# Side-chain changes in a minibinder against the arsenite metallochaperone ArsD

The surface that the binder covered on bacterial ArsD, the arsenite efflux transporter metallochaperone, combined a cysteine-rich loop with a neighbouring, largely nonpolar helical patch. All structures and binding effects described here were computed rather than measured, and may be mistaken.

Target sequence: MSKVSLYEPAMCCDTGVCGPGVDTELLRVSSIIQTLEKTDGVEVERFNLTGNPGAFVENAKIGELLQSKGADILPVVLLDGEIVKMAGYPSNEEFSVYTGINFSEGKKEQQANNCCSPSSGCC

Starting binder, 63 residues: SRSLRLLREVERMAEEIRRRVSDPEKIRAFEEAVEYFRREVRKGAPVELYFIVIKIIFEEFLQ

Co-folded model of the target and the binder:
Amino acid sequence: MSKVSLYEPAMCCDTGVCGPGVDTELLRVSSIIQTLEKTDGVEVERFNLTGNPGAFVENAKIGELLQSKGADILPVVLLDGEIVKMAGYPSNEEFSVYTGINFSEGKKEQQANNCCSPSSGCC
Amino acid sequence: SRSLRLLREVERMAEEIRRRVSDPEKIRAFEEAVEYFRREVRKGAPVELYFIVIKIIFEEFLQ
């Protein structure tokens, strides 16, 4: 069982869309996370500063990094509680290494017209 | 107490967000984070790191 934890910067929604644009990197990552959520043998969790402030405090490694280095260390990825990536999202290849699932071919569905929650004005 | 002092600062930040930020989703997101902070203060939790998190959000939203 692999556990992947993603700690993300402040945002108004999970897709990172806070305006008319679409962030294709966040769409790629969201697609991978959705795949991992459906995958046996992998546990995945995702936290951002605005939606999940407690998660950043409850993990001592993350809290210490924020306290000493500030928000520029985000996003941070943990694999089984150990930091494997900072200051950037993993590539498809890196996600494949973390999880044993092949994402390296770059054939992930992207939902180009996704927006934040239905109740938000960020779309 | 120190927790109440930090809470007053967080409330002041929320007022400034409402005044200076035009994106209603950012305002709502900040206010939800503030409510989380209030709950932690009510529980008597140590809140200094929660305050750092709120301050980071505040600075990001005012850029």

At the start, the binder's third helix lay across target A10, L49, T50, P53, V57, G63, L66 and Q67, while its second helix reached C12, P53 and G54. Each trial changed the binder and was compared with the best design so far, called the parent.

## Trial 1: E25Y and A29S

With E25Y and A29S, the binder ranked far worse. In the parent, E25 rested against target C12 and A29 grazed T50. The variant could not be placed reliably on the target, so neither the bulky ring nor the added serine hydroxyl could be singled out. Both changes were dropped.

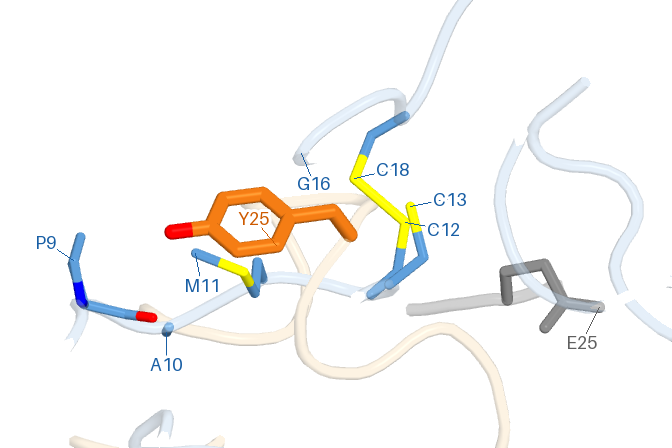
E25Y, overlaid on the parent's pose near target A10, M11 and C12, with the old side chain gray, the new one orange and target residues blue. Here and below, any dashes link polar atoms that lie close in one sampled model; the text follows the consensus of the predictions, so the two can differ.

## Trial 2: E25H and E60Q

The predicted effect of E25H with E60Q was positive. H25 kept the contact with target C12. On the third helix, E60 had only brushed target A71, whereas Q60 lay against A10 and hydrogen-bonded to its backbone. Binder I56 also gained contact with A71. An amide can donate a hydrogen bond where a carboxylate cannot, which may have helped, although the changes were not tested separately. Both were carried forward.

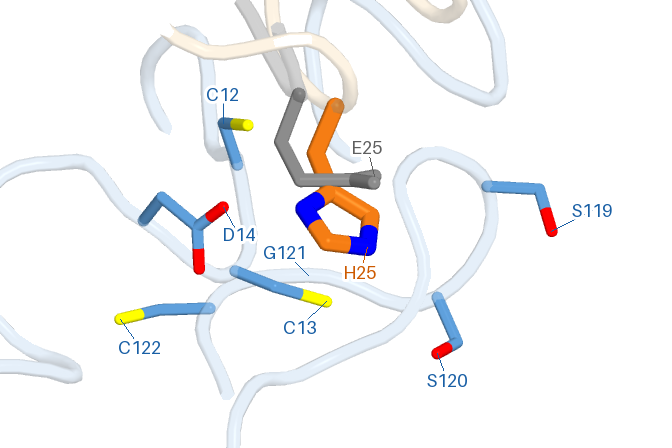
E25H beside target C12, C13, D14 and C122.

## Trial 3: I17L and D23S

Together, I17L and D23S were predicted to be neutral. Position 17, in the first helix, had no persistent target contact with either side chain. D23, in a loop, had sat against the similarly charged target D14. Serine removed both that repulsion and the contact, while binder F61 picked up target M11. The parent was retained.

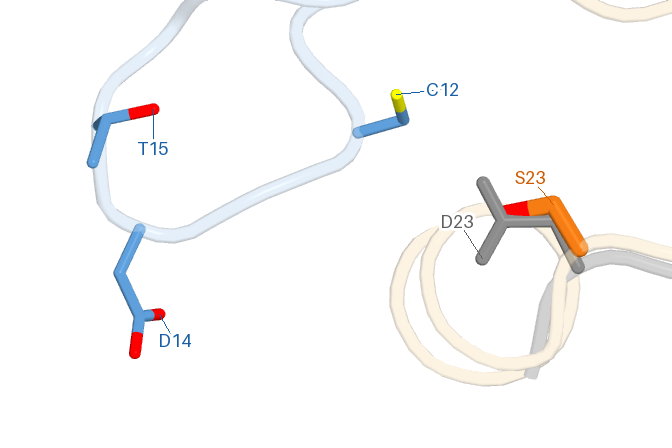
D23S near target C12, D14 and T15.

## Trial 4: E32R

E32R left the ranking essentially unchanged. Neither glutamate nor arginine at this second-helix position engaged the target consistently, which probably explains why reversing the charge mattered so little. Binder Y50 gained contact with target G54, but the change was not kept.

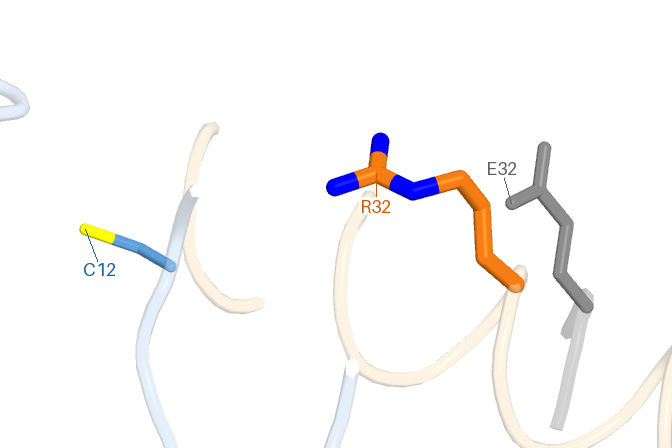
E32R with target C12.

## Trial 5: D23E and F61M

The variant carrying D23E and F61M was expected to be a weaker binder. E23 no longer contacted target D14. F61, near the end of the third helix, had covered target A10 and T50, but methionine only skimmed T50. Binder V53 also lost target L49, and I57 lost A10. A flat ring may have supported this nonpolar cluster better than a flexible chain, though D23E could have contributed. Neither was adopted.

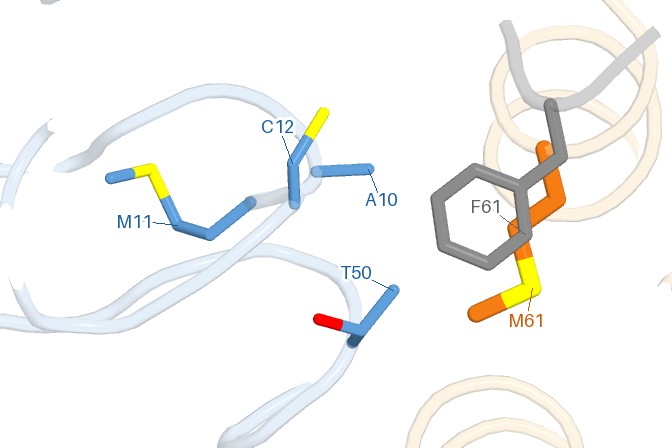
F61M beside target A10, M11, C12 and T50.

## Trial 6: Q60F

Q60F ranked worse and was discarded. The ring touched target A10 and M11 but could not reproduce glutamine's hydrogen bond to the A10 backbone. The binder shifted, separating its A29 from target T50, Y36 from P53 and I57 from A10. Extra nonpolar surface apparently did not compensate for the lost polar anchor.

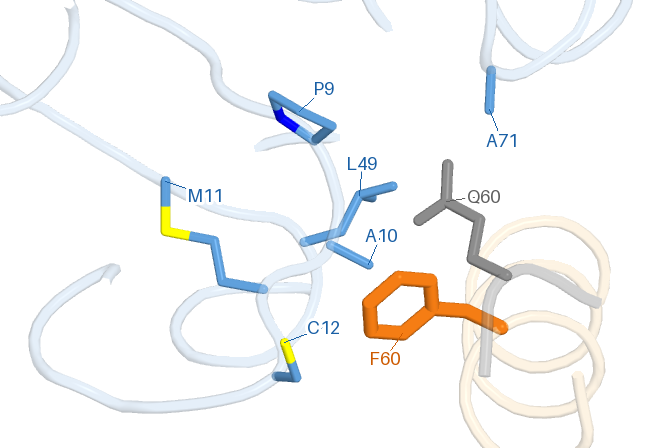
Q60F among target P9, A10, M11 and L49.

## Trial 7: I52M and I56Y

I52M and I56Y, both on the third helix, were jointly predicted to be beneficial. M52 kept isoleucine's contact with target Q67 and extended to L66. Y56 preserved contacts with L66 and A71, added G70, and hydrogen-bonded to the L66 backbone. Elsewhere, binder F61 gained target M11, while A29 lost T50 and L49 lost G63.

Tyrosine plausibly suited the end of this target helix by offering a ring for packing and a hydroxyl for exposed backbone. The gain belonged to the pair, however, and both entered the parent.

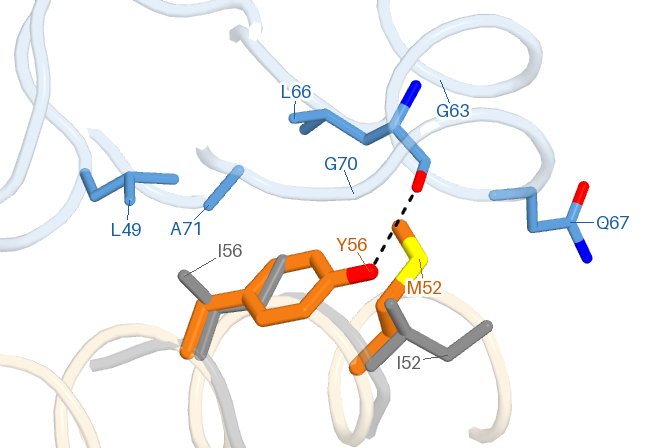
I56Y and I52M against target L66, Q67, G70 and A71.

## Trial 8: Y36E and F61A

Combining Y36E with F61A had a strongly negative predicted effect. Y36, on the second helix, had covered target P53 and G54, and F61 had spanned A10, M11, C12 and T50. With both rings gone, no dependable binding arrangement emerged. Lost nonpolar coverage was a likely cause, but the individual costs remained unknown. The parent stood.

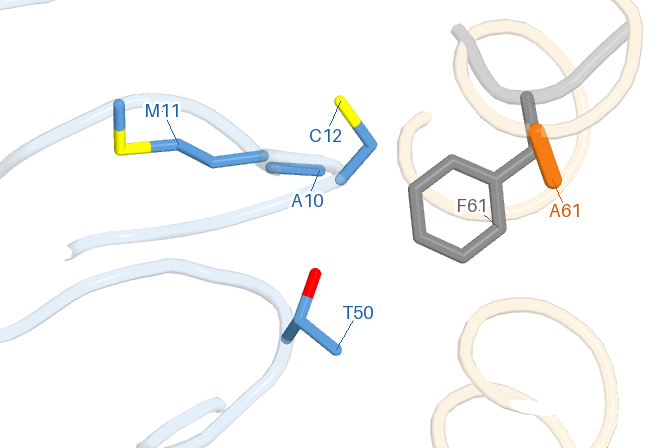
F61A near target A10, M11, C12 and T50.

## Trial 9: M52L

M52L ranked about level with the parent. Leucine held target Q67 but not L66, while binder L49 regained target G63. Either aliphatic side chain seemed adequate, suggesting that methionine's reach to L66 was not essential. M52 stayed.

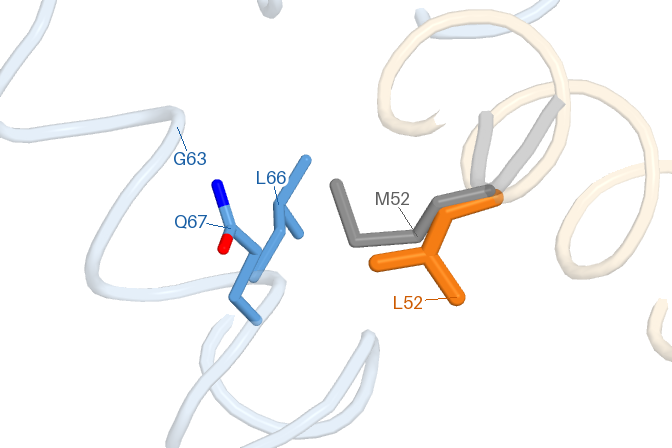
M52L beside target G63, L66 and Q67.

## Trial 10: E40Q

E40Q ranked better and was carried forward. This second-helix position made no lasting target contact before or after, so the contacts did not explain the gain. Removing a negative charge could have acted indirectly, within the binder or through longer-range electrostatics.

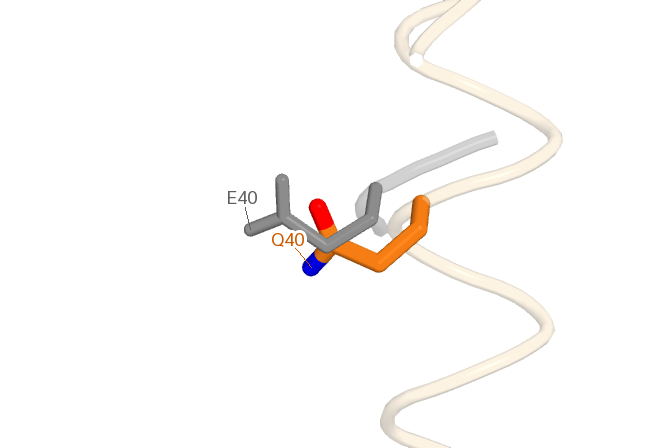
E40Q, with no target residue close enough to be drawn.

## Trial 11: Y50L

Y50L was expected to give a stronger binder. On the third helix, tyrosine had contacted target V57, whereas leucine met both V57 and P53. The compact, branched side chain probably fitted these nonpolar residues more closely. Although binder L49 lost target Q67 and F61 lost M11, the variant became the parent.

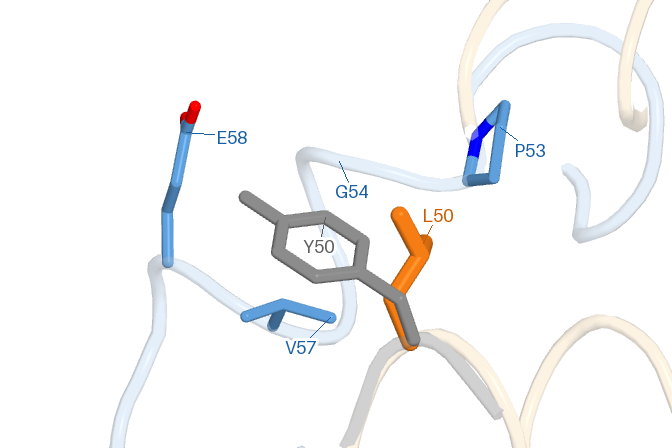
Y50L facing target P53, G54, V57 and E58.

## Trial 12: Q60I

Q60I was predicted to be strongly deleterious. Isoleucine still touched target A10, but the backbone hydrogen bond disappeared. Binder L49 regained target Q67, while A29 lost T50, Y56 lost its packing against L66, and F61 lost A10. As with phenylalanine, nonpolar contact seemed a poor substitute for the amide, and Q60 was retained.

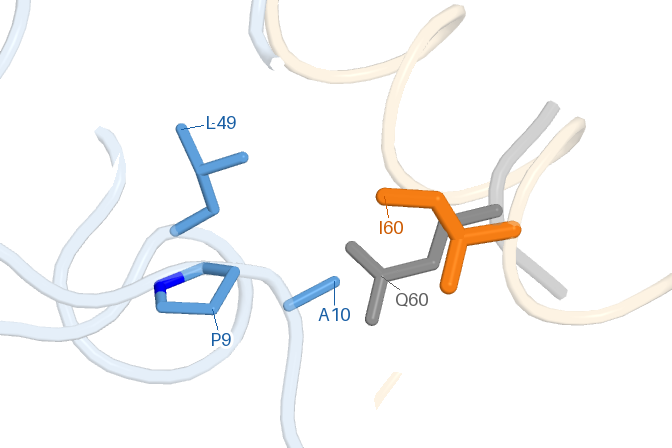
Q60I near target P9, A10 and L49.

## Trial 13: A29L

For A29L, the predicted effect was negative. In the current parent, this second-helix alanine touched both target C12 and T50. Leucine kept only C12, and binder F61 lost target A10. The space probably had too little room for a larger side chain, and alanine remained.

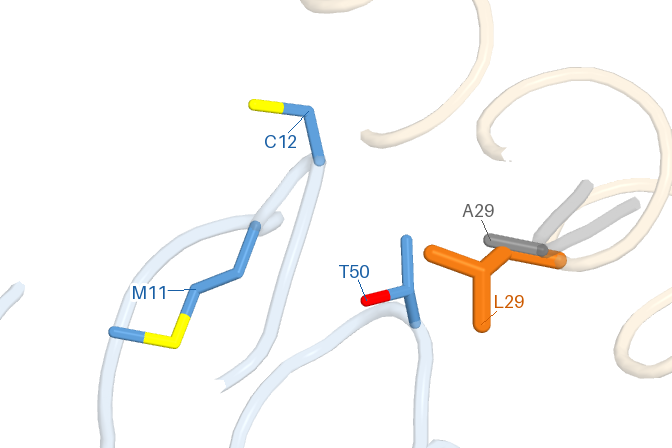
A29L beside target M11, C12 and T50.

## Trial 14: M52Y

M52Y ranked far worse and was not kept. Tyrosine retained target Q67 and lost L66. Leucine had lost that same contact without penalty, so the contacts alone did not account for the drop. The larger, rigid ring may have been harder to accommodate against the target helix.

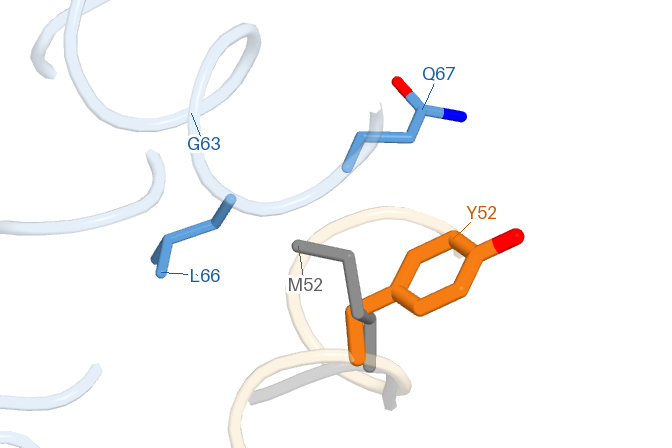
M52Y against target G63, L66 and Q67.

## Trial 15: Q60V

With Q60V, the design was expected to be a much weaker binder. Valine stayed against target A10 without hydrogen-bonding to it. Binder H25 lost target C12, A29 lost T50 and Y36 lost P53. A new hydrogen bond from Y36 to target E58 and contact between binder L49 and target Q67 apparently could not offset this. Glutamine was again retained.

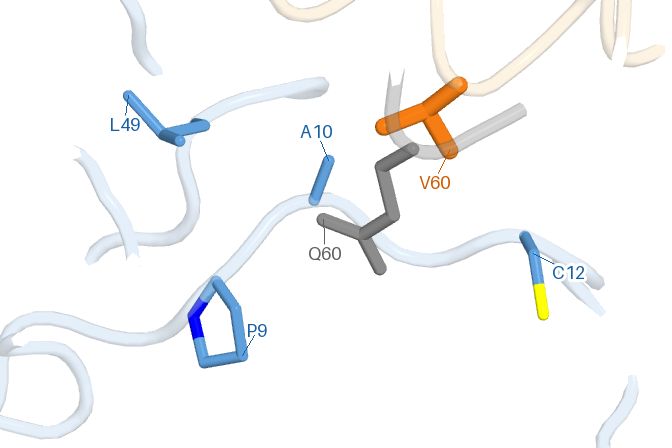
Q60V near target P9, A10, C12 and L49.

## Trial 16: A33E and M52G

The combination of A33E and M52G ranked far worse. A33, on the second helix, had lightly touched target T50, and M52 had lain against L66 and Q67. The variant's position on the target was too uncertain to assign contacts. Glutamate may have crowded a charge into the interface, while glycine removed a side chain and may have loosened the third helix. Neither explanation was tested alone, and both changes were dropped.

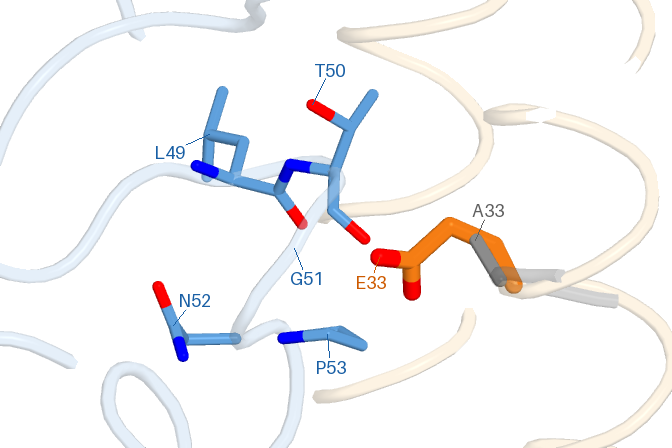
A33E, overlaid on the parent's pose near target L49, T50, N52 and P53.

## The final design

The best design came from trial 11 and carried E25H, E40Q, Y50L, I52M, I56Y and E60Q. It ranked far better than the start, and its interface was predicted with confidence.

Final sequence: SRSLRLLREVERMAEEIRRRVSDPHKIRAFEEAVEYFRRQVRKGAPVELLFMVIKYIFEQFLQ

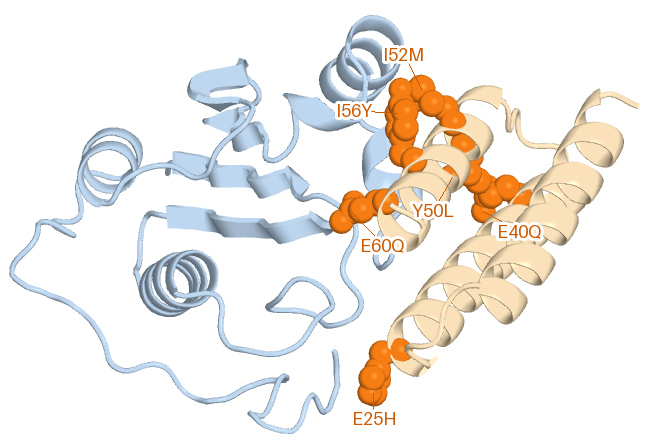
The whole final complex, with the target pale blue, the binder pale orange and side chains that differ from the start as orange spheres.

## What the predictions favored against ArsD

The predictions favored a nonpolar third helix with hydrogen bonds to target backbone on either flank. The clearest preference was for binder Q60, bonded to target A10, since every nonpolar replacement tried ranked worse. Binder Y56, introduced together with M52, bonded to target L66 and covered G70 and A71.

Aliphatic side chains suited the target's helical patch: leucine at binder position 50 against P53 and V57, and methionine or leucine at 52 against Q67. Binder L49, V53 and I57 completed this face but were never varied. The rings of Y36, over target P53 and G54, and F61, over A10, C18 and T50, appeared worth keeping, although they were replaced only in paired changes.

On the second helix, a small A29 fitted between target C12 and T50. Binder H25 contacted target C12 and C123 and hydrogen-bonded to the C122 backbone, while K26 met C18. Away from the interface, glutamine was preferred to glutamate at binder position 40.

The predictions argued against losing the amide at 60, enlarging 29 to leucine, and placing tyrosine at 52 or restoring it at 50. The pairs E25Y with A29S, Y36E with F61A, and A33E with M52G were also strongly disfavored.